# Nanobody mutations against a DUF3168 domain-containing protein

Target, DUF3168 domain-containing protein: MKKTVGQGKQWIFELLNQGNIKSTINGLLYKDRRPAGSTKEDIVINSLPMTNDFLQDGVFNVNCYVPMLSIKENGITQNVPNAPREEAITQAVYPLLENIFRPQFNLTVVNHSTFEEVEEKATYVNFRINLKAYNN

Starting nanobody (VHH): EVKLVESGGGLVQPGGSLRLSCAASGSIFRLANMGWYRQTPGKQRDLVADILRDGFALYGDSVKGRFTISRDNTKNTVYLQMNSLKPEDTAVYYCYGQGAFGGDYWGQGTQVTVSS

Predicted complex (target, then binder):
């Protein structure tokens, strides 16, 4: 049976949702993009492009957004990463995605790192995922 | 609007080297990842390499050890250093970028030909 990138996104979505990640974050779980201007702890699932008709080995991203803290020091406002929230969300998400074995697919987390989106006043924790899909 | 413009393609002999460049323009460089795909006539585009902003890179199996992807975030540019080129590397190479808030962006492609 053929598997698609859309199926891969849905499997990752279901793993996070079944892990009750929505009780940990104050935002929502999305495929592909979050609402413009969101100031919430959203999670976005997307993939590297695949031009094949079906999924065998795919690379996916799980991006966990964390608003920066606004602090004032010597009269100057600065936006700084919220490292405790980044760590808390990382610890909640990582076990839901690492070394997942299912009859139809397997997942492996191949990397995770944190990046800044300064203009959006947010950081995001990126989980880079290898997904192997099986035909039965 | 983000635009991706490739350069550096051309004709090279087997065993030679080329360096591809891809400049992002049109808006502030906000791509989460950038990469290179290649396509031969009658085949689908294949991943060559992908790189995150911190330099974490992935490579297609056929190019590991021969190709190196890098990015310069201050110049909004991604590079592909291609060494030990083989006739099988002949393809149109496409720059690719993925937005941090969504969206896929493709360049127009640059031809690489490895031939005697």
């Amino acid at each position: 049976m053929k598997k698609t990138v859309g199926q891969g996104k849905q499997w990752i979505f279901e793993l996070l949702n079944q892990g009750n990640i929505k009780s940990t974050i104050n935002g929502l779980l999305y495929k592909d993009r979050r609402p413009a201007g969101s100031t919430k702890e959203d999670i976005v699932i997307n993939s590297l492009p695949m031009t094949n008709d079906f999924l065998q080995d795919g690379v996916f991203n799980v991006n966990c957004y964390v608003p920066m803290l606004s602090i004032k020091e010597n009269g100057i406002t600065q936006n700084v990463p919220n490292a405790p929230r980044e760590e808390a969300i990382t610890q909640a998400v990582y076990p839901l995605l690492e070394n997942i074995f299912r009859p139809q697919f397997n997942l492996t987390v191949v990397n995770h790192s944190t990046f800044e989106e300064v203009e959006e006043k947010a950081t995001y924790v990126n989980f880079r995922i290898n997904l192997k899909a099986y035909n039965n | 609007e983000v635009k991706l413009v490739e350069s550096g393609g051309g004709l090279v002999q087997p065993g030679g080297s080329l360096r591809l460049s891809c400049a992002a323009s049109g808006s502030i460089f906000r791509l989460a990842n950038m990469g290179w795909y290649r396509q031969t006539p009658g085949k689908q585009r294949d991943l060559v390499a992908d790189i995150l902003r911190d330099g974490f890179a992935l490579y297609g199996d056929s190019v590991k050890g021969r190709f190196t992807i890098s990015r310069d975030n201050t110049k909004n540019t991604v590079y592909l250093q291609m060494n030990s080129l083989k006739p099988e590397d002949t393809a149109v190479y496409y720059c690719y970028g993925q937005g941090a808030f969504g969206g896929d962006y493709w360049g127009q492609g640059t031809q690489v030909t490895v031939s005697s």

Numbering is sequential along each chain shown, so nanobody positions don't follow an antibody scheme.

## The site

Structures and effects on binding alike come from computation; nothing here has been measured. Each mutant is built from the best design so far and replaces it only if it is predicted to bind better.

The target offers a mixed surface. Its loops supply D32, R33, R34, L48, P49, T51 and N52; its strands supply V59, N63, Y65, V110, N111, S113, F115, Y124 and R128, among others. Acidic residues E116, E117, E119 and E120 line one side.

In the starting model, the nanobody's CDR2 does much of the work. R53 pairs with target E117, D50 pairs with target R128, and L52, D54 and F56 lie along the strands. Y96 and Q98 in CDR3 reach P49, S47 and N61, while framework residues Y37, Q44, R45 and W106 cover P49, T51 and N52.

## R30H + F56R

R30, in CDR1, has no steady target contact. F56, in CDR2, sits against target V110, N111 and R128. The double mutant is expected to reduce affinity strongly, and the best design so far stays in place. The model gives no reliable placement, so new contacts can't be read. One plausible reason is that R56 swaps an aromatic ring for a positive charge close to target R128, though R30H isn't tested separately.

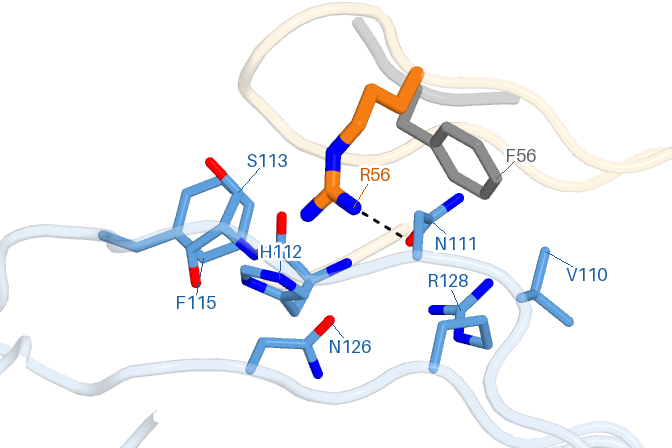
F56R, with the old side chain gray, the new one orange and target residues including V110, N111, F115 and R128 blue. Here and below, any dashes link polar atoms that lie close in one sampled model; only those that persist from model to model count as bonds in the text.

## Y96K

Y96 is a CDR3 residue whose ring lies against target P49. Changing it to lysine alone is expected to reduce affinity strongly, so Y96 is kept. The mutant's binding pose is uncertain. Lysine has no aromatic ring to cover the proline, which probably matters here.

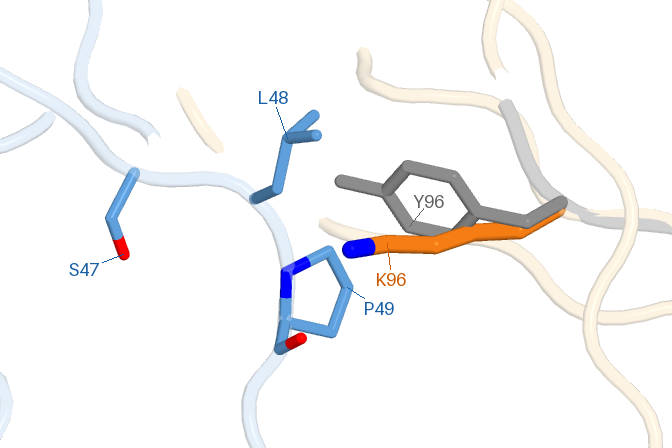
Y96K, laid onto the earlier design's pose, beside target S47, L48 and P49.

## L52I + R53K + Y96S

Two of these mutations are in CDR2. L52 rests on target F115 and R128; R53 touches F115, forms a salt bridge with E117, and hydrogen-bonds to Y124 and the backbone of E116. The third removes the Y96 ring from P49. Together they are expected to reduce affinity by a large margin, and the mutant is dropped. No dependable pose emerges. Serine is much smaller than tyrosine and probably leaves P49 less covered, but the three effects can't be separated.

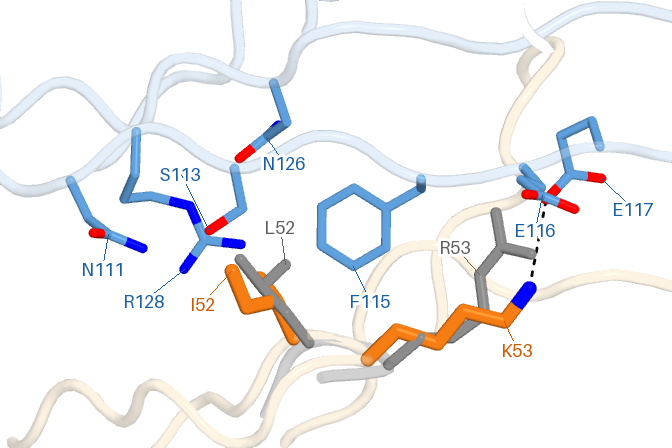
L52I and R53K near target F115, E116, E117 and R128.

## A32P + L52I + F101Y

A32, in CDR1, makes only marginal contact with target Y124. L52 again lies on F115 and R128, and F101, in CDR3, lies against E120. This mutant, too, is expected to reduce affinity strongly and is not kept. Its pose is unreliable, and the old contacts don't explain the size of the drop. Proline's rigidity may disturb CDR1, but that is only a possibility.

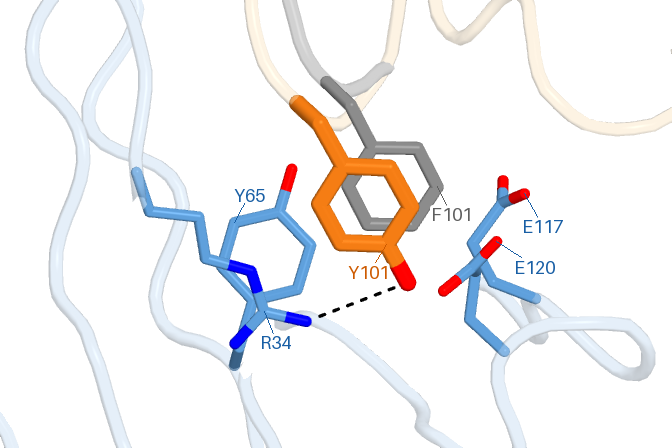
F101Y near target R34, Y65, E117 and E120.

## R53T

This mutation tests R53 by itself, with its salt bridge to target E117, its hydrogen bonds to Y124 and the E116 backbone, and its contact with F115. Threonine is expected to reduce affinity strongly, so the arginine remains. The modelled complex is not trustworthy enough to show what T53 does. Threonine is shorter and uncharged, so it can't replace the salt bridge, a likely part of the loss.

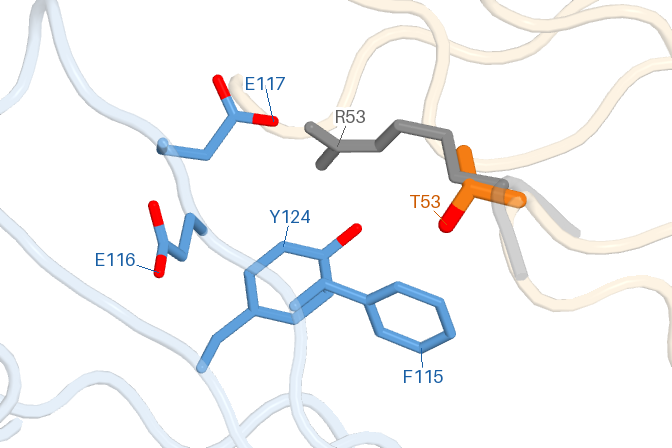
R53T near target F115, E116, E117 and Y124.

## L58T

L58, at the end of CDR2, sits against target V59 and R128. Its change to threonine is expected to enhance affinity, and the mutant becomes the best design so far. T58 hydrogen-bonds to R128, while the backbone hydrogen bond from R45 to target T51 disappears. A polar side chain probably suits the charged R128 better than leucine does.

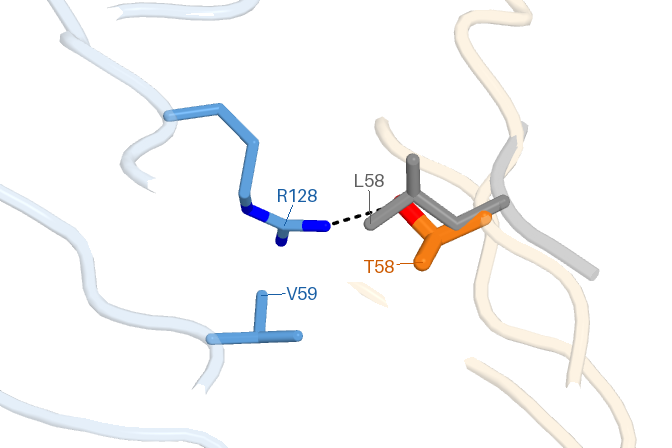
L58T beside target V59 and R128.

## R53H + F56T + G103K

R53 and F56 have the contacts described above: the first with F115, E116, E117 and Y124, the second with V110, N111 and R128. G103, in CDR3, has no steady contact. The triple mutant is expected to reduce affinity strongly, leaving the L58T design in place. Its pose is not resolved with confidence. T56 lacks the bulk and aromaticity of F56, which may contribute, but no single mutation can be blamed.

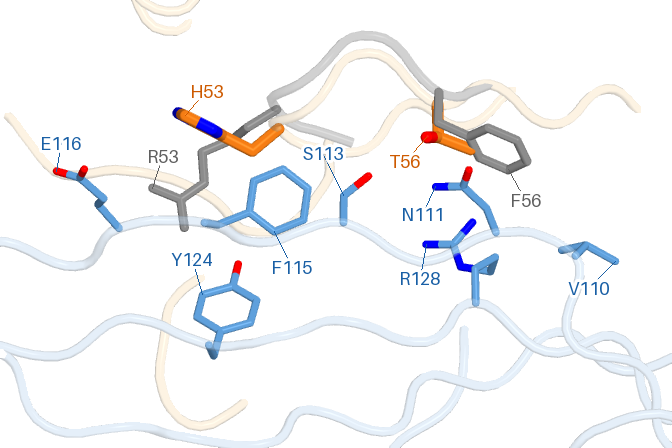
R53H and F56T, laid onto the earlier design's pose, near target V110, F115, E116 and R128.

## A32F + D54V

A32 still only grazes target Y124. D54, in CDR2, hydrogen-bonds to S113 and lies against F115. Together the mutations are expected to cause a large reduction in affinity, and neither is retained. New contacts can't be assigned. Valine's side chain can't hydrogen-bond to S113, a plausible cost, although the much bulkier F32 could also be responsible.

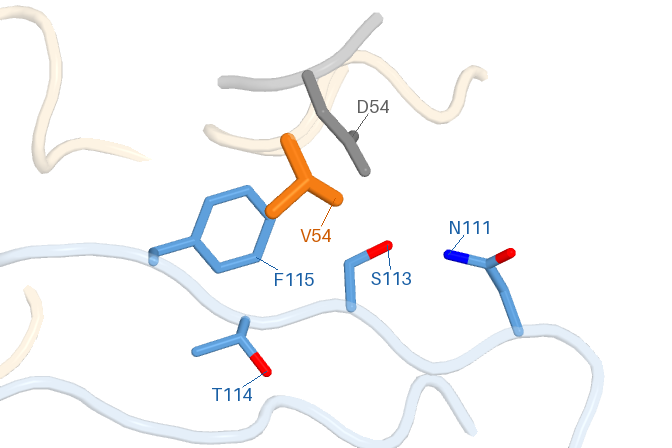
D54V, laid onto the earlier design's pose, near target N111, S113 and F115.

## R30Q + R53N + F101H

In the best design so far, R30 makes slight contact with target E117, R53 keeps its salt bridge and hydrogen bonds, and F101 lies against Y65, E117 and E120. The mutant is expected to reduce affinity strongly and is discarded. The model again offers no secure pose. N53 is shorter than arginine and uncharged, so losing the pairing with E117 probably hurts, as it may in R53T.

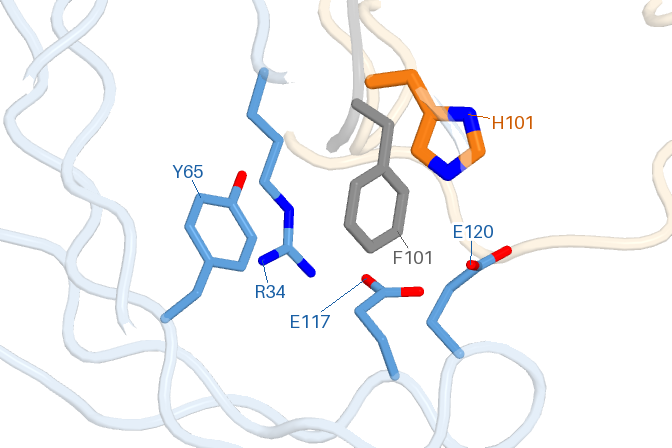
F101H, laid onto the earlier design's pose, near target R34, Y65, E117 and E120.

## D54N + F101N

D54 hydrogen-bonds to target S113 and touches F115; F101 lies against Y65, E117 and E120. This pair is expected to enhance affinity greatly and becomes the best design so far. N54 keeps both of the aspartate's contacts. N101 moves to the arginine loop: its backbone hydrogen-bonds to R33, and its side chain to the backbone of R34. Nearby, the backbones of A100 and G102 gain hydrogen bonds to N63 and D32. Asparagine's polar side chain can make a hydrogen bond that phenylalanine's can't, which probably helps, but the two mutations aren't separated.

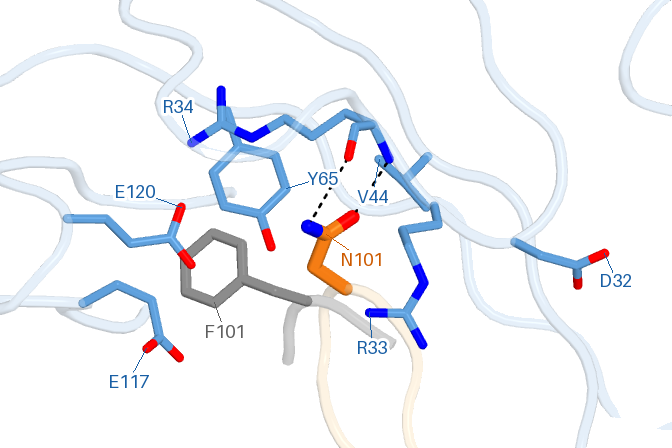
F101N near target D32, R33, R34, Y65 and E120.

## R53K + N54D + A100I

R53 has its usual contacts, N54 hydrogen-bonds to target S113, and the A100 backbone hydrogen-bonds to N63 while its side chain meets Y124. The triple mutant is expected to reduce affinity, and the previous design stands. K53 keeps F115 and the E117 salt bridge but loses both hydrogen bonds. D54 makes the same contacts as N54. I100 shifts to Y65 and E117, and the hydrogen bonds from Y37 to P49 and from G102 to D32 vanish. The bulkier isoleucine may disturb CDR3, though the lysine could matter as well.

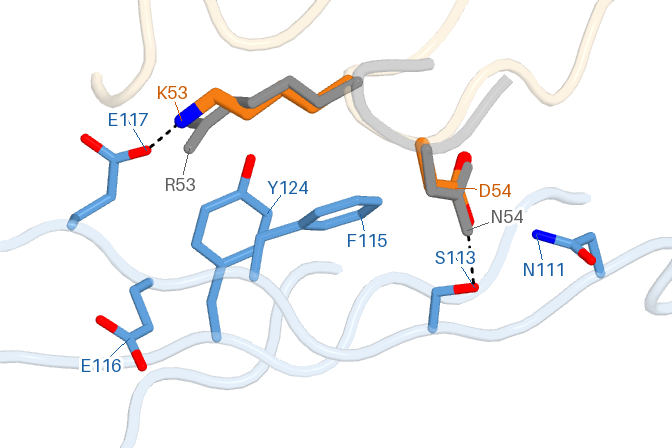
R53K and N54D near target S113, F115, E116, E117 and Y124.

## I28R + F29S + G99R

I28 and F29, in CDR1, have no steady target contact, and G99, in CDR3, only brushes N46. The combination is expected to enhance affinity and becomes the best design so far. R28 now lies against E119, S29 stays clear of the target, and R99 still just brushes N46. N101 also gains contact with Y65. Opposite charges on R28 and E119 offer a likely reason, without proving that I28R alone gives the gain.

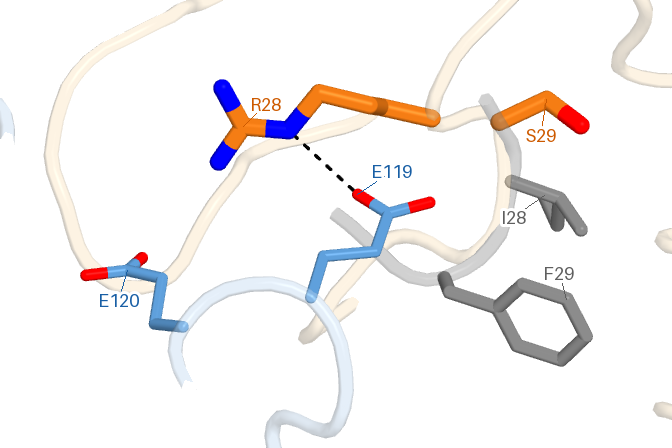
I28R and F29S near target E119 and E120, with the old binder laid onto the new pose.

## N101W + G102D

N101 touches target R33 and Y65 and hydrogen-bonds to the R34 backbone; the G102 backbone pairs with that of D32. The mutant is expected to leave affinity about unchanged, so it does not replace the best design so far. W101 spreads over R34, V44, Y65, E117, E120 and Y124, and the D102 backbone bonds to R33. However, D102 comes close to E120, and L52 loses F115. Like charges may offset the tryptophan's broader contact.

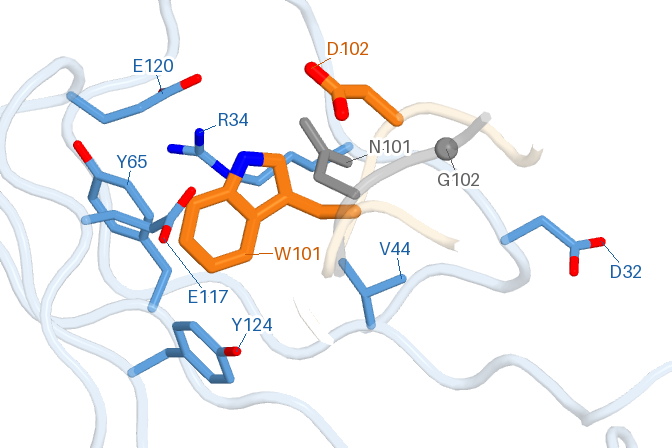
N101W and G102D near target D32, R34, Y65, E120 and Y124.

## D50E + F56V + G103L

D50 touches target L48 and forms a salt bridge with R128. F56 covers V110 and N111, and G103 lies at the edge of R33. Changing all three is expected to reduce affinity strongly, and the mutant is rejected. E50 preserves both of D50's contacts, L103 settles against R33, and R99 even gains a salt bridge with E117. V56 reaches only N111, while T58 loses its hydrogen bond to R128. Valine's smaller, non-aromatic side chain may explain part of the drop.

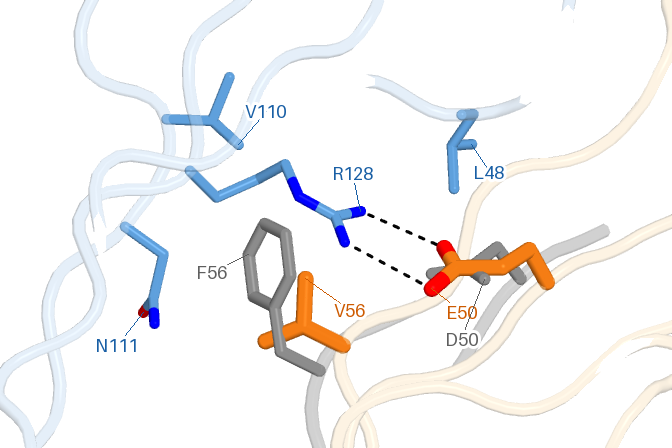
D50E and F56V near target L48, V110, N111 and R128.

## F56V + R99G

F56 again covers target V110 and N111, and R99 just brushes N46. This mutant is expected to reduce affinity, so both residues stay. V56 keeps N111 but loses V110, G99 still brushes N46, and N101 no longer touches Y65. The smaller valine probably covers the strand less well, but R99G may add to the effect.

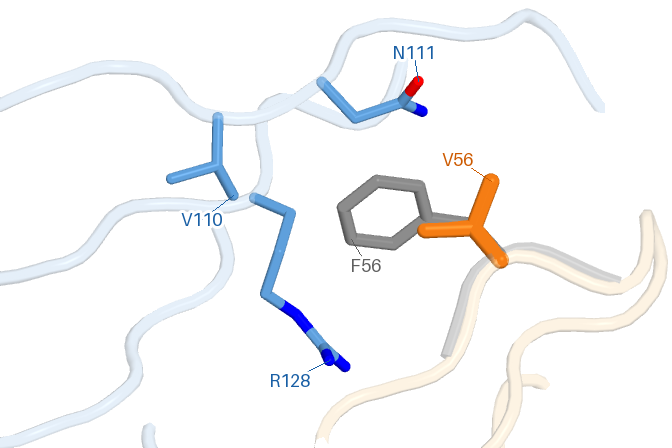
F56V near target V110, N111 and R128.

## The best design

The overall best is the I28R + F29S + G99R mutant, which also carries L58T, D54N and F101N. Its affinity is expected to be greatly enhanced over the starting nanobody's.

Final nanobody: EVKLVESGGGLVQPGGSLRLSCAASGSRSRLANMGWYRQTPGKQRDLVADILRNGFATYGDSVKGRFTISRDNTKNTVYLQMNSLKPEDTAVYYCYGQRANGGDYWGQGTQVTVSS

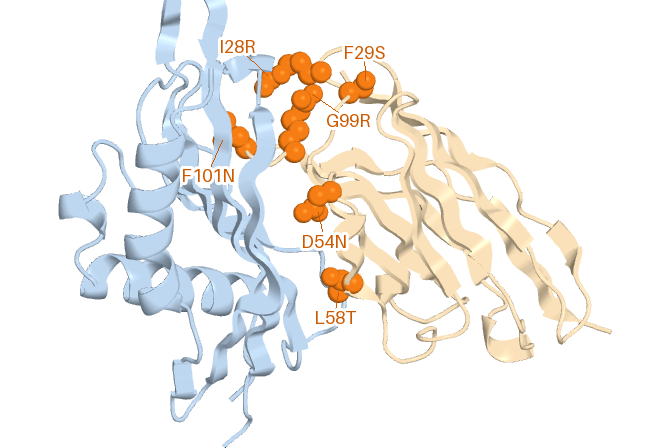
The whole final complex, with the target pale blue, the nanobody pale orange and the side chains that differ from the start shown as orange spheres.

## What this target wants from a binder

The predictions favor a CDR2 that matches the target's strands closely. Position 53 wants arginine: threonine alone is costly, and lysine, histidine and asparagine appear only in weaker combinations. Lysine can keep the E117 salt bridge, so charge alone may not be enough. Position 58 favors threonine, which can hydrogen-bond to R128. At 54, aspartate and asparagine make the same contacts with S113 and F115, while valine appears only in a losing pair. Position 56 seems to want an aromatic ring over V110 and N111; arginine, threonine and valine all accompany losses, though never alone.

In CDR3, Y96 should keep its ring against P49. Position 101 accepts asparagine, which bonds to the arginine loop, or possibly tryptophan, whose broad contact brings no clear gain alongside G102D. In CDR1, arginine at 28 is a reasonable partner for E119, with its separate contribution unknown.

The predictions advise against shortening or neutralizing R53, removing the ring at 96, and placing negative charge near the acidic patch. Bulk at 32 or 100 also deserves caution, since it appears only in combinations expected to bind less well.